Mutating a nanobody against a MarR family regulator

The target was a MarR family winged helix-turn-helix transcriptional regulator from Actinomycetes.

Target sequence: MPLDPVDALVQLSFVVQRAIATAGAAHDLSVVQVRMLGILRDREPGMLELGVHLGLDKSSVTGLVSRAEKRGLVRRSASPHDGRVVLVSLTAAGREVTERGEAEIRDRVFALTEHLTARQRAELTMLVGTIVGDESESGEREESGEREESGEREESGEREESGEREA

Starting nanobody, numbered sequentially along its chain: QVKLQESGGGLVQPGESLTLSCAVSVRAGGNIILGWYRQAPGKQREMVASINYAGNTLYLDSVKGRFTVSRDNTKNTVKLQMNSLKPEDTAIYYCNALEFGLYYSENYWGQGTQVTVSS

Computed backbone of the complex, before any changes:
């Protein structure tokens, strides 16, 4: 029997997760820290928005940001549009670590596709985009219509890196 | 921050054509995949067509050869040309933008436009 899509996706996820974890460990970063820093490369979200993107509650995202701030990788600032909203951004050191880690991840993951043609890679990207889009459909649709980027209030919370513990 | 505005829906006869259009505001960062989804009464929403910045496309099998998705990157619009329409194409059609990057993805949706193909 040929490999079915479920088997393919699960096996691919293990290989990709290993690449991310390896790149993160080289910089003393957990997978969730790598993901947070990657989001911050191109955005300065509020604390609430960052938690939504990471799938973390407010205590977990607050702890994550605080630990990164103590390491000099991120900083907090007040939103120019609402002084009660706390924005999160990379420091220069955080940007350097993030860019090196991302380059390493891209190299490792791209190498997994080295025997695919450019057309096959493009098709894979479009198919994965459909899967990722459908997975978040109901929650993202409602939030997109009413909570598009405008800034977010700071939320306090407990440390928890849920969903990022390795099996 | 990303807003989508659809137009072009309506009531048509089988075999006729219709063009949907969607104006898209875009924010910096990530690669953006634009597309069209549809939802018929009592059915799950399904991807109909999608297109990336470079013009690569993906289509639902049942619409291949009849529908064509295109985008204009300077005007930030995406269009769906629907030819040879059939009653089973009747649905609400939604414009969609997926911001899709290494560690971050987010969907944005339009309000939907009704397409009805009379039986």

All structures and binding effects described here were computed, not measured.

Step 1 was L58→M in CDR2, where the leucine lay against the target's M126 and L127. The mutation was predicted to impair binding. Methionine kept only M126, the nanobody shifted, and its Y104 lost touch with target H53. Branched leucine may have fitted this nonpolar helical surface better than a flexible chain.

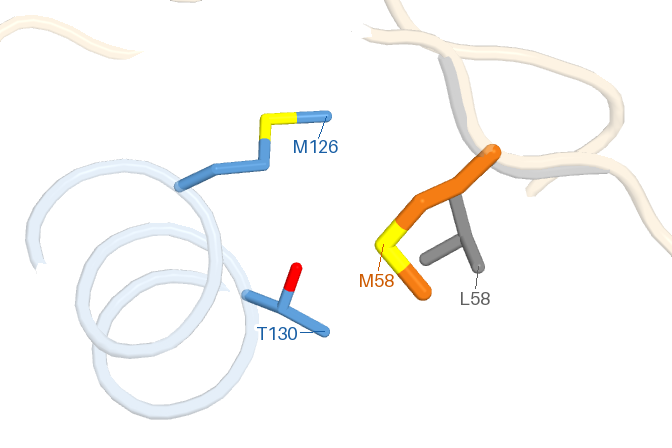
L58→M near target M126 and T130, with the old binder laid onto the new pose, the old side chain gray, the new one orange and target residues blue. In every panel, a dashed line is a polar contact in that particular model; the discussion ignores those that don't recur across predictions.

Step 2 tested Y104→I in CDR3. The tyrosine touched target I39, R43 and H53, hydrogen bonding to the last two. Computed binding was essentially unchanged, and the template stayed. Isoleucine still reached R43 and H53, suggesting that nonpolar contact mattered more here than the hydrogen bonds.

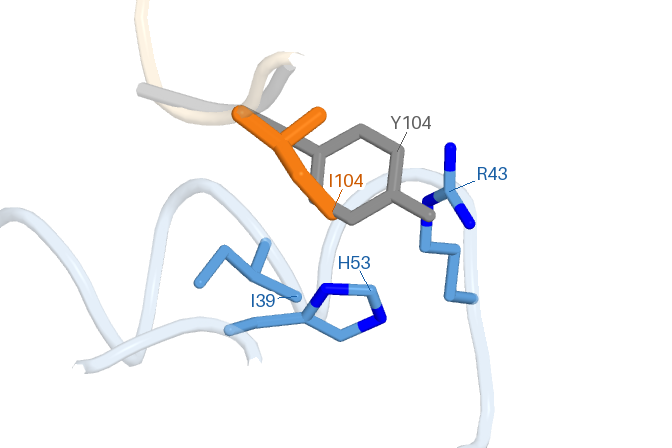
Y104→I beside target I39, R43 and H53.

Step 3, L98→W, replaced a CDR3 leucine resting on target G129 and G133. It was predicted to be harmless but no improvement, and was not kept. In a shifted pose, tryptophan covered target V128, G129 and V132, while the nanobody's F100 lost those same residues. The ring apparently just took over its neighbor's work.

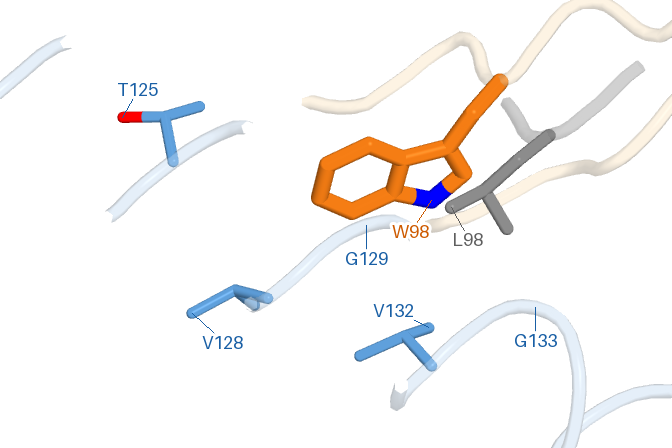
L98→W with target V128, G129, V132 and G133.

Step 4 combined N52→V in CDR2 with L102→E in CDR3. The asparagine touched target M126, and the leucine touched target E102, I105 and R106. Computed binding fell sharply. No reliable pose emerged, so contacts could not explain the loss. A carboxylate beside the target's E102 might have been repelled, but neither mutation was tested alone.

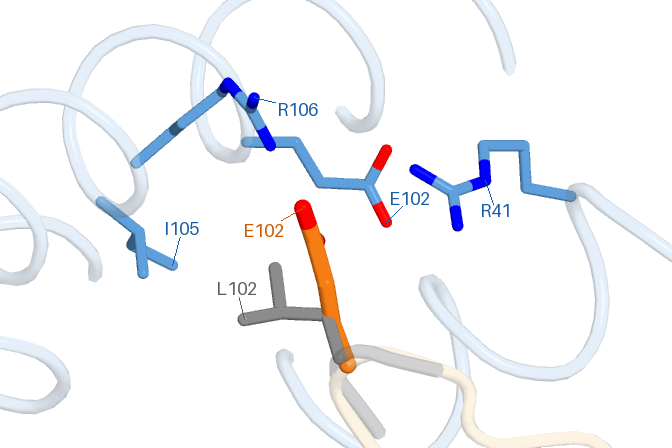
L102→E with target E102, I105 and R106.

Step 5 paired N52→S, at the contact with target M126, with N107→S in CDR3, where asparagine hydrogen bonded to the backbone of target G133. The pair was predicted to be helpful and became the template. Both serines preserved those interactions, and the nanobody's E106 no longer lay near target E140. Smaller side chains and less repulsion may have helped, though the credit could not be divided.

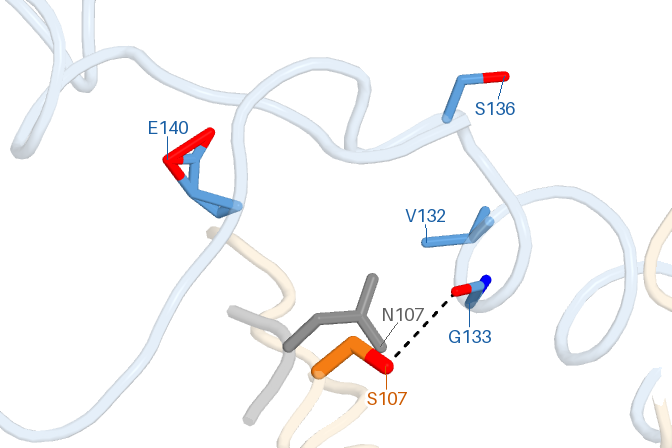
N107→S near target V132, G133 and E140.

Step 6 introduced N56→L in CDR2 and L102→Q. The asparagine met target A122 and M126, while the leucine met target E102, I105 and R106. This variant was predicted to bind much more weakly. The pose moved, and although the new leucine added target E123, glutamine only grazed its three partners. Loss of nonpolar contact at position 102 was a plausible cause.

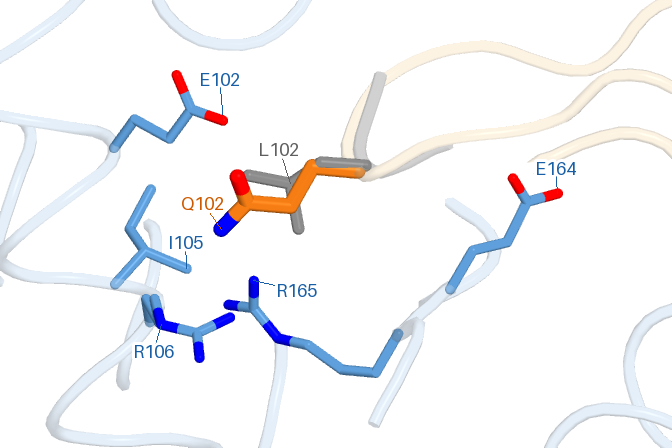
L102→Q beside target E102, I105 and R106.

Step 7 was Y103→R, at a CDR3 tyrosine lying against target V34, R35, G38 and E102. Computed binding went down. In a shifted pose, arginine formed salt bridges with target D42 and E102 and a hydrogen bond to the G38 backbone, but it lost V34 and approached the positive R41. The new polar bonds probably did not repay those costs.

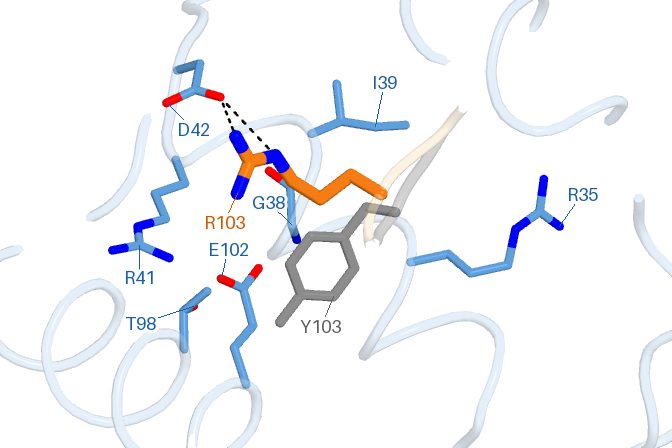
Y103→R among target G38, R41, D42 and E102.

Step 8, F100→Q, changed a CDR3 ring that covered target V128, G129 and V132. The mutation was predicted to be very harmful. Glutamine made only a faint contact with G129. Two valines and a glycine offer an amide few hydrogen bonding partners, so this patch appeared to need a hydrophobic side chain.

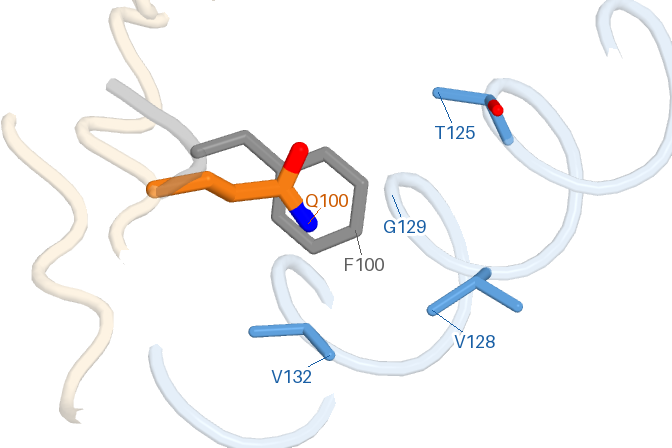
F100→Q facing target V128, G129 and V132.

Step 9 joined S52→P, next to target M126, with Y103→W, against target V34, R35, G38 and E102. Together they were predicted to impair binding severely. The model gave no dependable pose, leaving the cause open. Proline could have distorted CDR2, or tryptophan could have been too bulky.

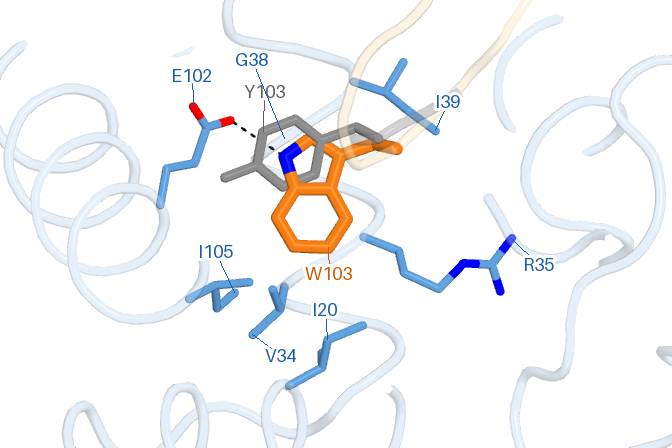
Y103→W with target V34, R35, G38 and E102.

Step 10 made L98→N and Y103→V. The leucine sat on target G129 and G133, and the tyrosine on V34, R35, G38 and E102. Weaker binding was predicted. The nanobody shifted, asparagine hydrogen bonded to the G129 backbone, and valine retained only R35 and G38. Both positions gave up nonpolar surface, which may have outweighed the added hydrogen bonding.

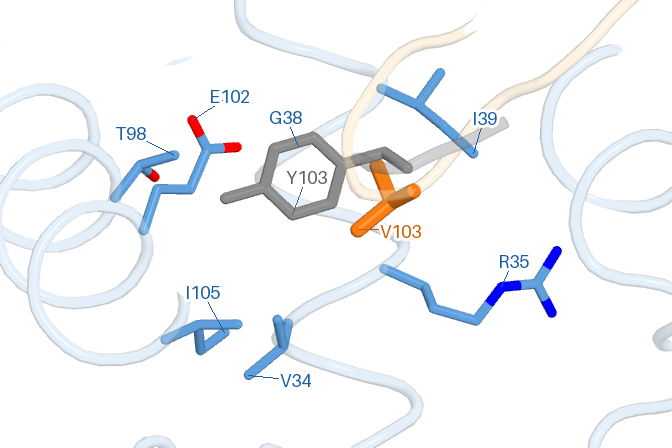
Y103→V near target V34, R35 and G38.

Step 11 combined L58→M, at target M126 and L127, with S105→W in CDR3, where serine just brushed target V132. Computed binding declined. Methionine kept both partners this time and tryptophan lay against V132, but the pose shifted and the nanobody's R45 and W109 lost target E137, breaking a salt bridge. Since L58→M had been predicted to be harmful alone, tryptophan was not necessarily to blame.

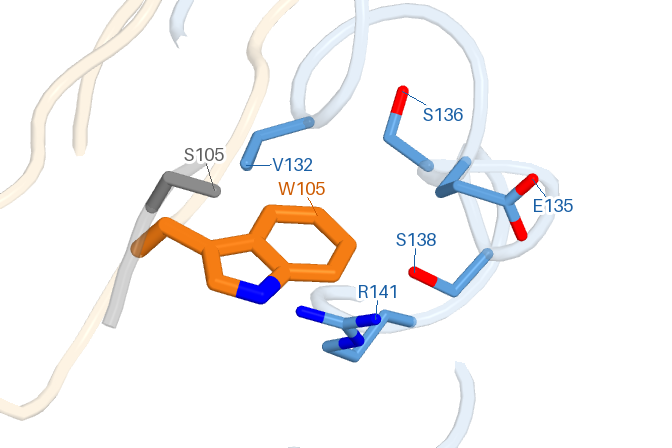
S105→W near target V132, E135 and S136.

Step 12 tested L58→V with L102→Y. The first leucine contacted target M126 and L127, and the second E102, I105 and R106. The pair was predicted to weaken binding greatly. In the altered pose, valine kept only M126 and tyrosine only E102. The loss of target L127 and I105 suggested that shape mattered as well as hydrophobicity.

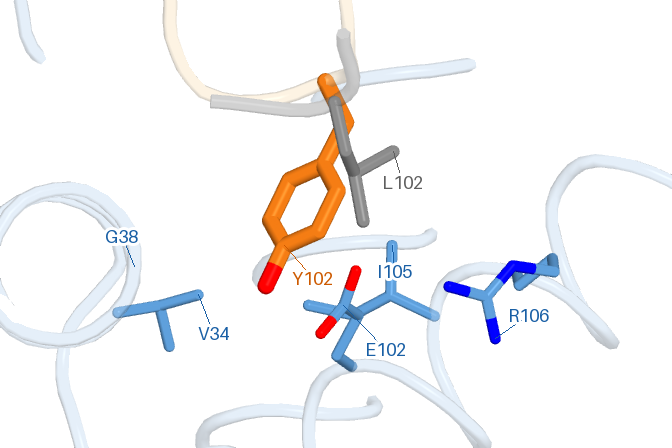
L102→Y beside target E102, I105 and R106.

Step 13 brought together N56→D, at target A122 and M126, and Y103→L, at target V34, R35, G38 and E102. The variant was predicted to bind more tightly and became the template. Aspartate kept both contacts, and leucine held V34, G38 and E102, while the nanobody's L102 lost target R106. Leucine may have fitted snugly where G38 leaves room on the helix, but the contacts did not show which mutation helped.

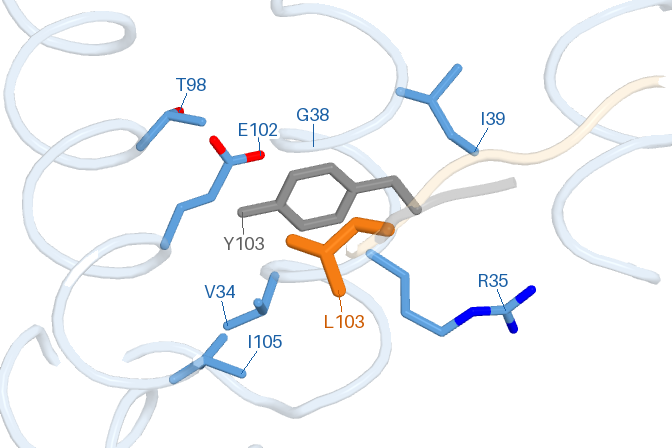
Y103→L among target V34, G38, E102 and I105.

Step 14 was F100→M. In this template, the phenylalanine touched target T125, V128, G129 and V132. Computed binding went up, and the mutation was carried forward. Methionine touched only G129 and V132, so the extent of contact did not explain the gain. Unlike glutamine it was hydrophobic, and it may have settled against the helix more easily than a rigid ring.

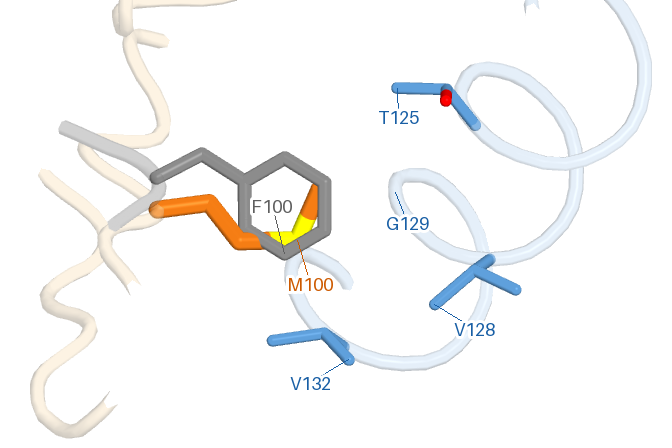
F100→M with target T125, V128, G129 and V132.

Step 15 made E99→D and S107→N in CDR3. The glutamate formed a salt bridge with target R43, and the serine nestled against target G133, hydrogen bonding to its backbone. These mutations were predicted to be harmful. Asparagine kept the hydrogen bond but not the close fit, and aspartate, perhaps too short, had no lasting partner. As the pose shifted, the nanobody's E106 took over R43, but its R45 lost a salt bridge to target D134.

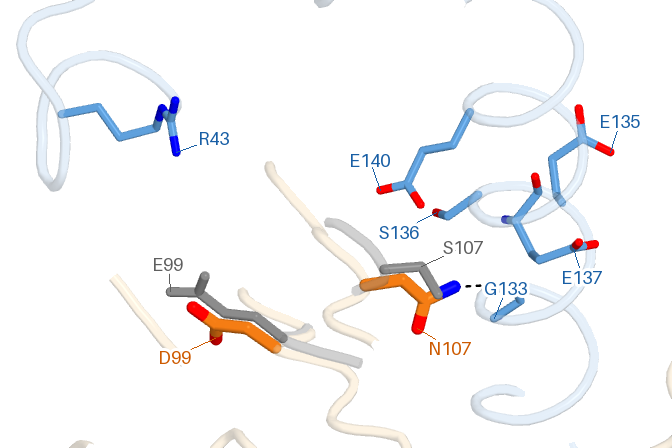
E99→D and S107→N with target R43 and G133.

Step 16 paired N96→D in CDR3 with Y104→E. The asparagine lightly touched target G133, and the tyrosine rested on target I39, R43 and H53. A large drop in binding was predicted. The nanobody adopted a different pose, with aspartate making no stable contact and glutamate only a hydrogen bond to H53. Given the earlier tolerance of isoleucine, position 104 may have needed nonpolar bulk, though the charge at 96 could also have mattered.

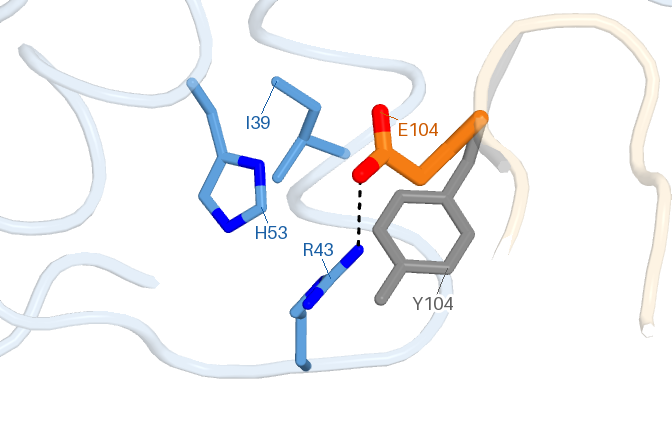
Y104→E beside target I39, R43 and H53.

Step 17 tried L102→M and L103→I. Both leucines touched target E102 and I105, and L103 also reached V34 and G38. Computed binding went down. Methionine kept its partners and added R106, but isoleucine touched only R35 and G38, and the nanobody's R45 lost target D134. Isoleucine's contacts matched those of valine earlier, suggesting that branching near the backbone suited position 103 poorly.

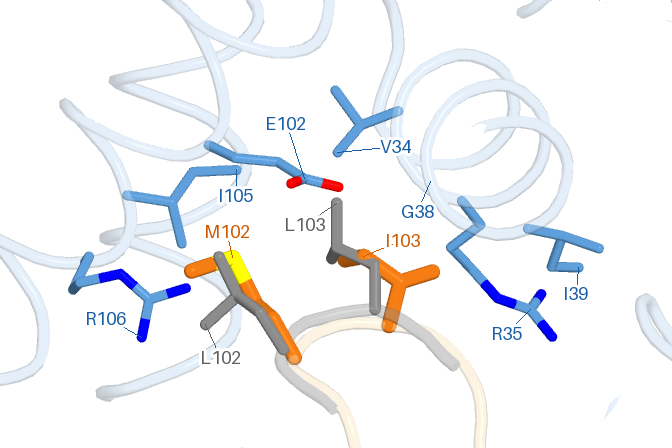
L102→M and L103→I with target V34, R35, G38, E102, I105 and R106.

The best design was the template from step 14, carrying N52→S, N56→D, F100→M, Y103→L and N107→S. It had a confidently modelled interface and was predicted to bind much more tightly than the starting nanobody.

Its sequence: QVKLQESGGGLVQPGESLTLSCAVSVRAGGNIILGWYRQAPGKQREMVASISYAGDTLYLDSVKGRFTVSRDNTKNTVKLQMNSLKPEDTAIYYCNALEMGLLYSESYWGQGTQVTVSS

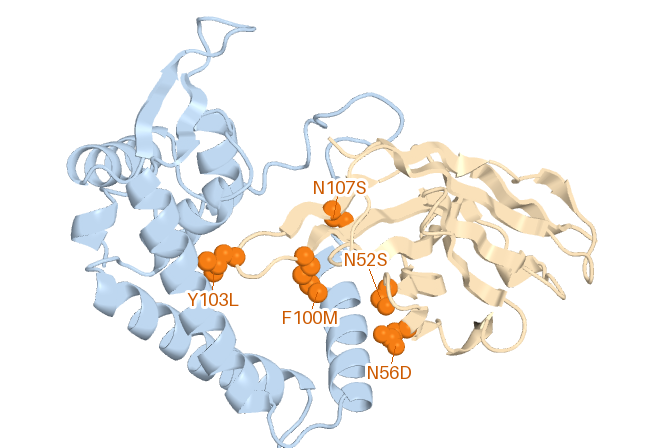
The final complex, with the target pale blue, the nanobody pale orange and side chains that differ from the start as orange spheres.

Against this target, the predictions favored hydrophobic side chains of moderate size on the helices. In CDR3, these were L98 over target G129 and G133, M100 over G129 and V132, and L102 and L103 against the surface formed by target V34, G38, E102 and I105. Position 104 accepted tyrosine or isoleucine beside target R43 and H53. In CDR2, leucine was preferred at 58, against target M126 and L127, with the small S52 and D56 nearby. Polar links completed the interface, from the nanobody's E99 to target R43, from R45 to D134, and from S107 to the G133 backbone.

The predictions disfavored glutamine at 100, arginine at 103 and methionine at 58. On the weaker evidence of paired mutations, they also argued against replacing L102, shortening E99, or placing valine, isoleucine or tryptophan at 103, proline at 52 or glutamate at 104. Extra bulk or new salt bridges brought no predicted gain when they displaced existing nonpolar contacts.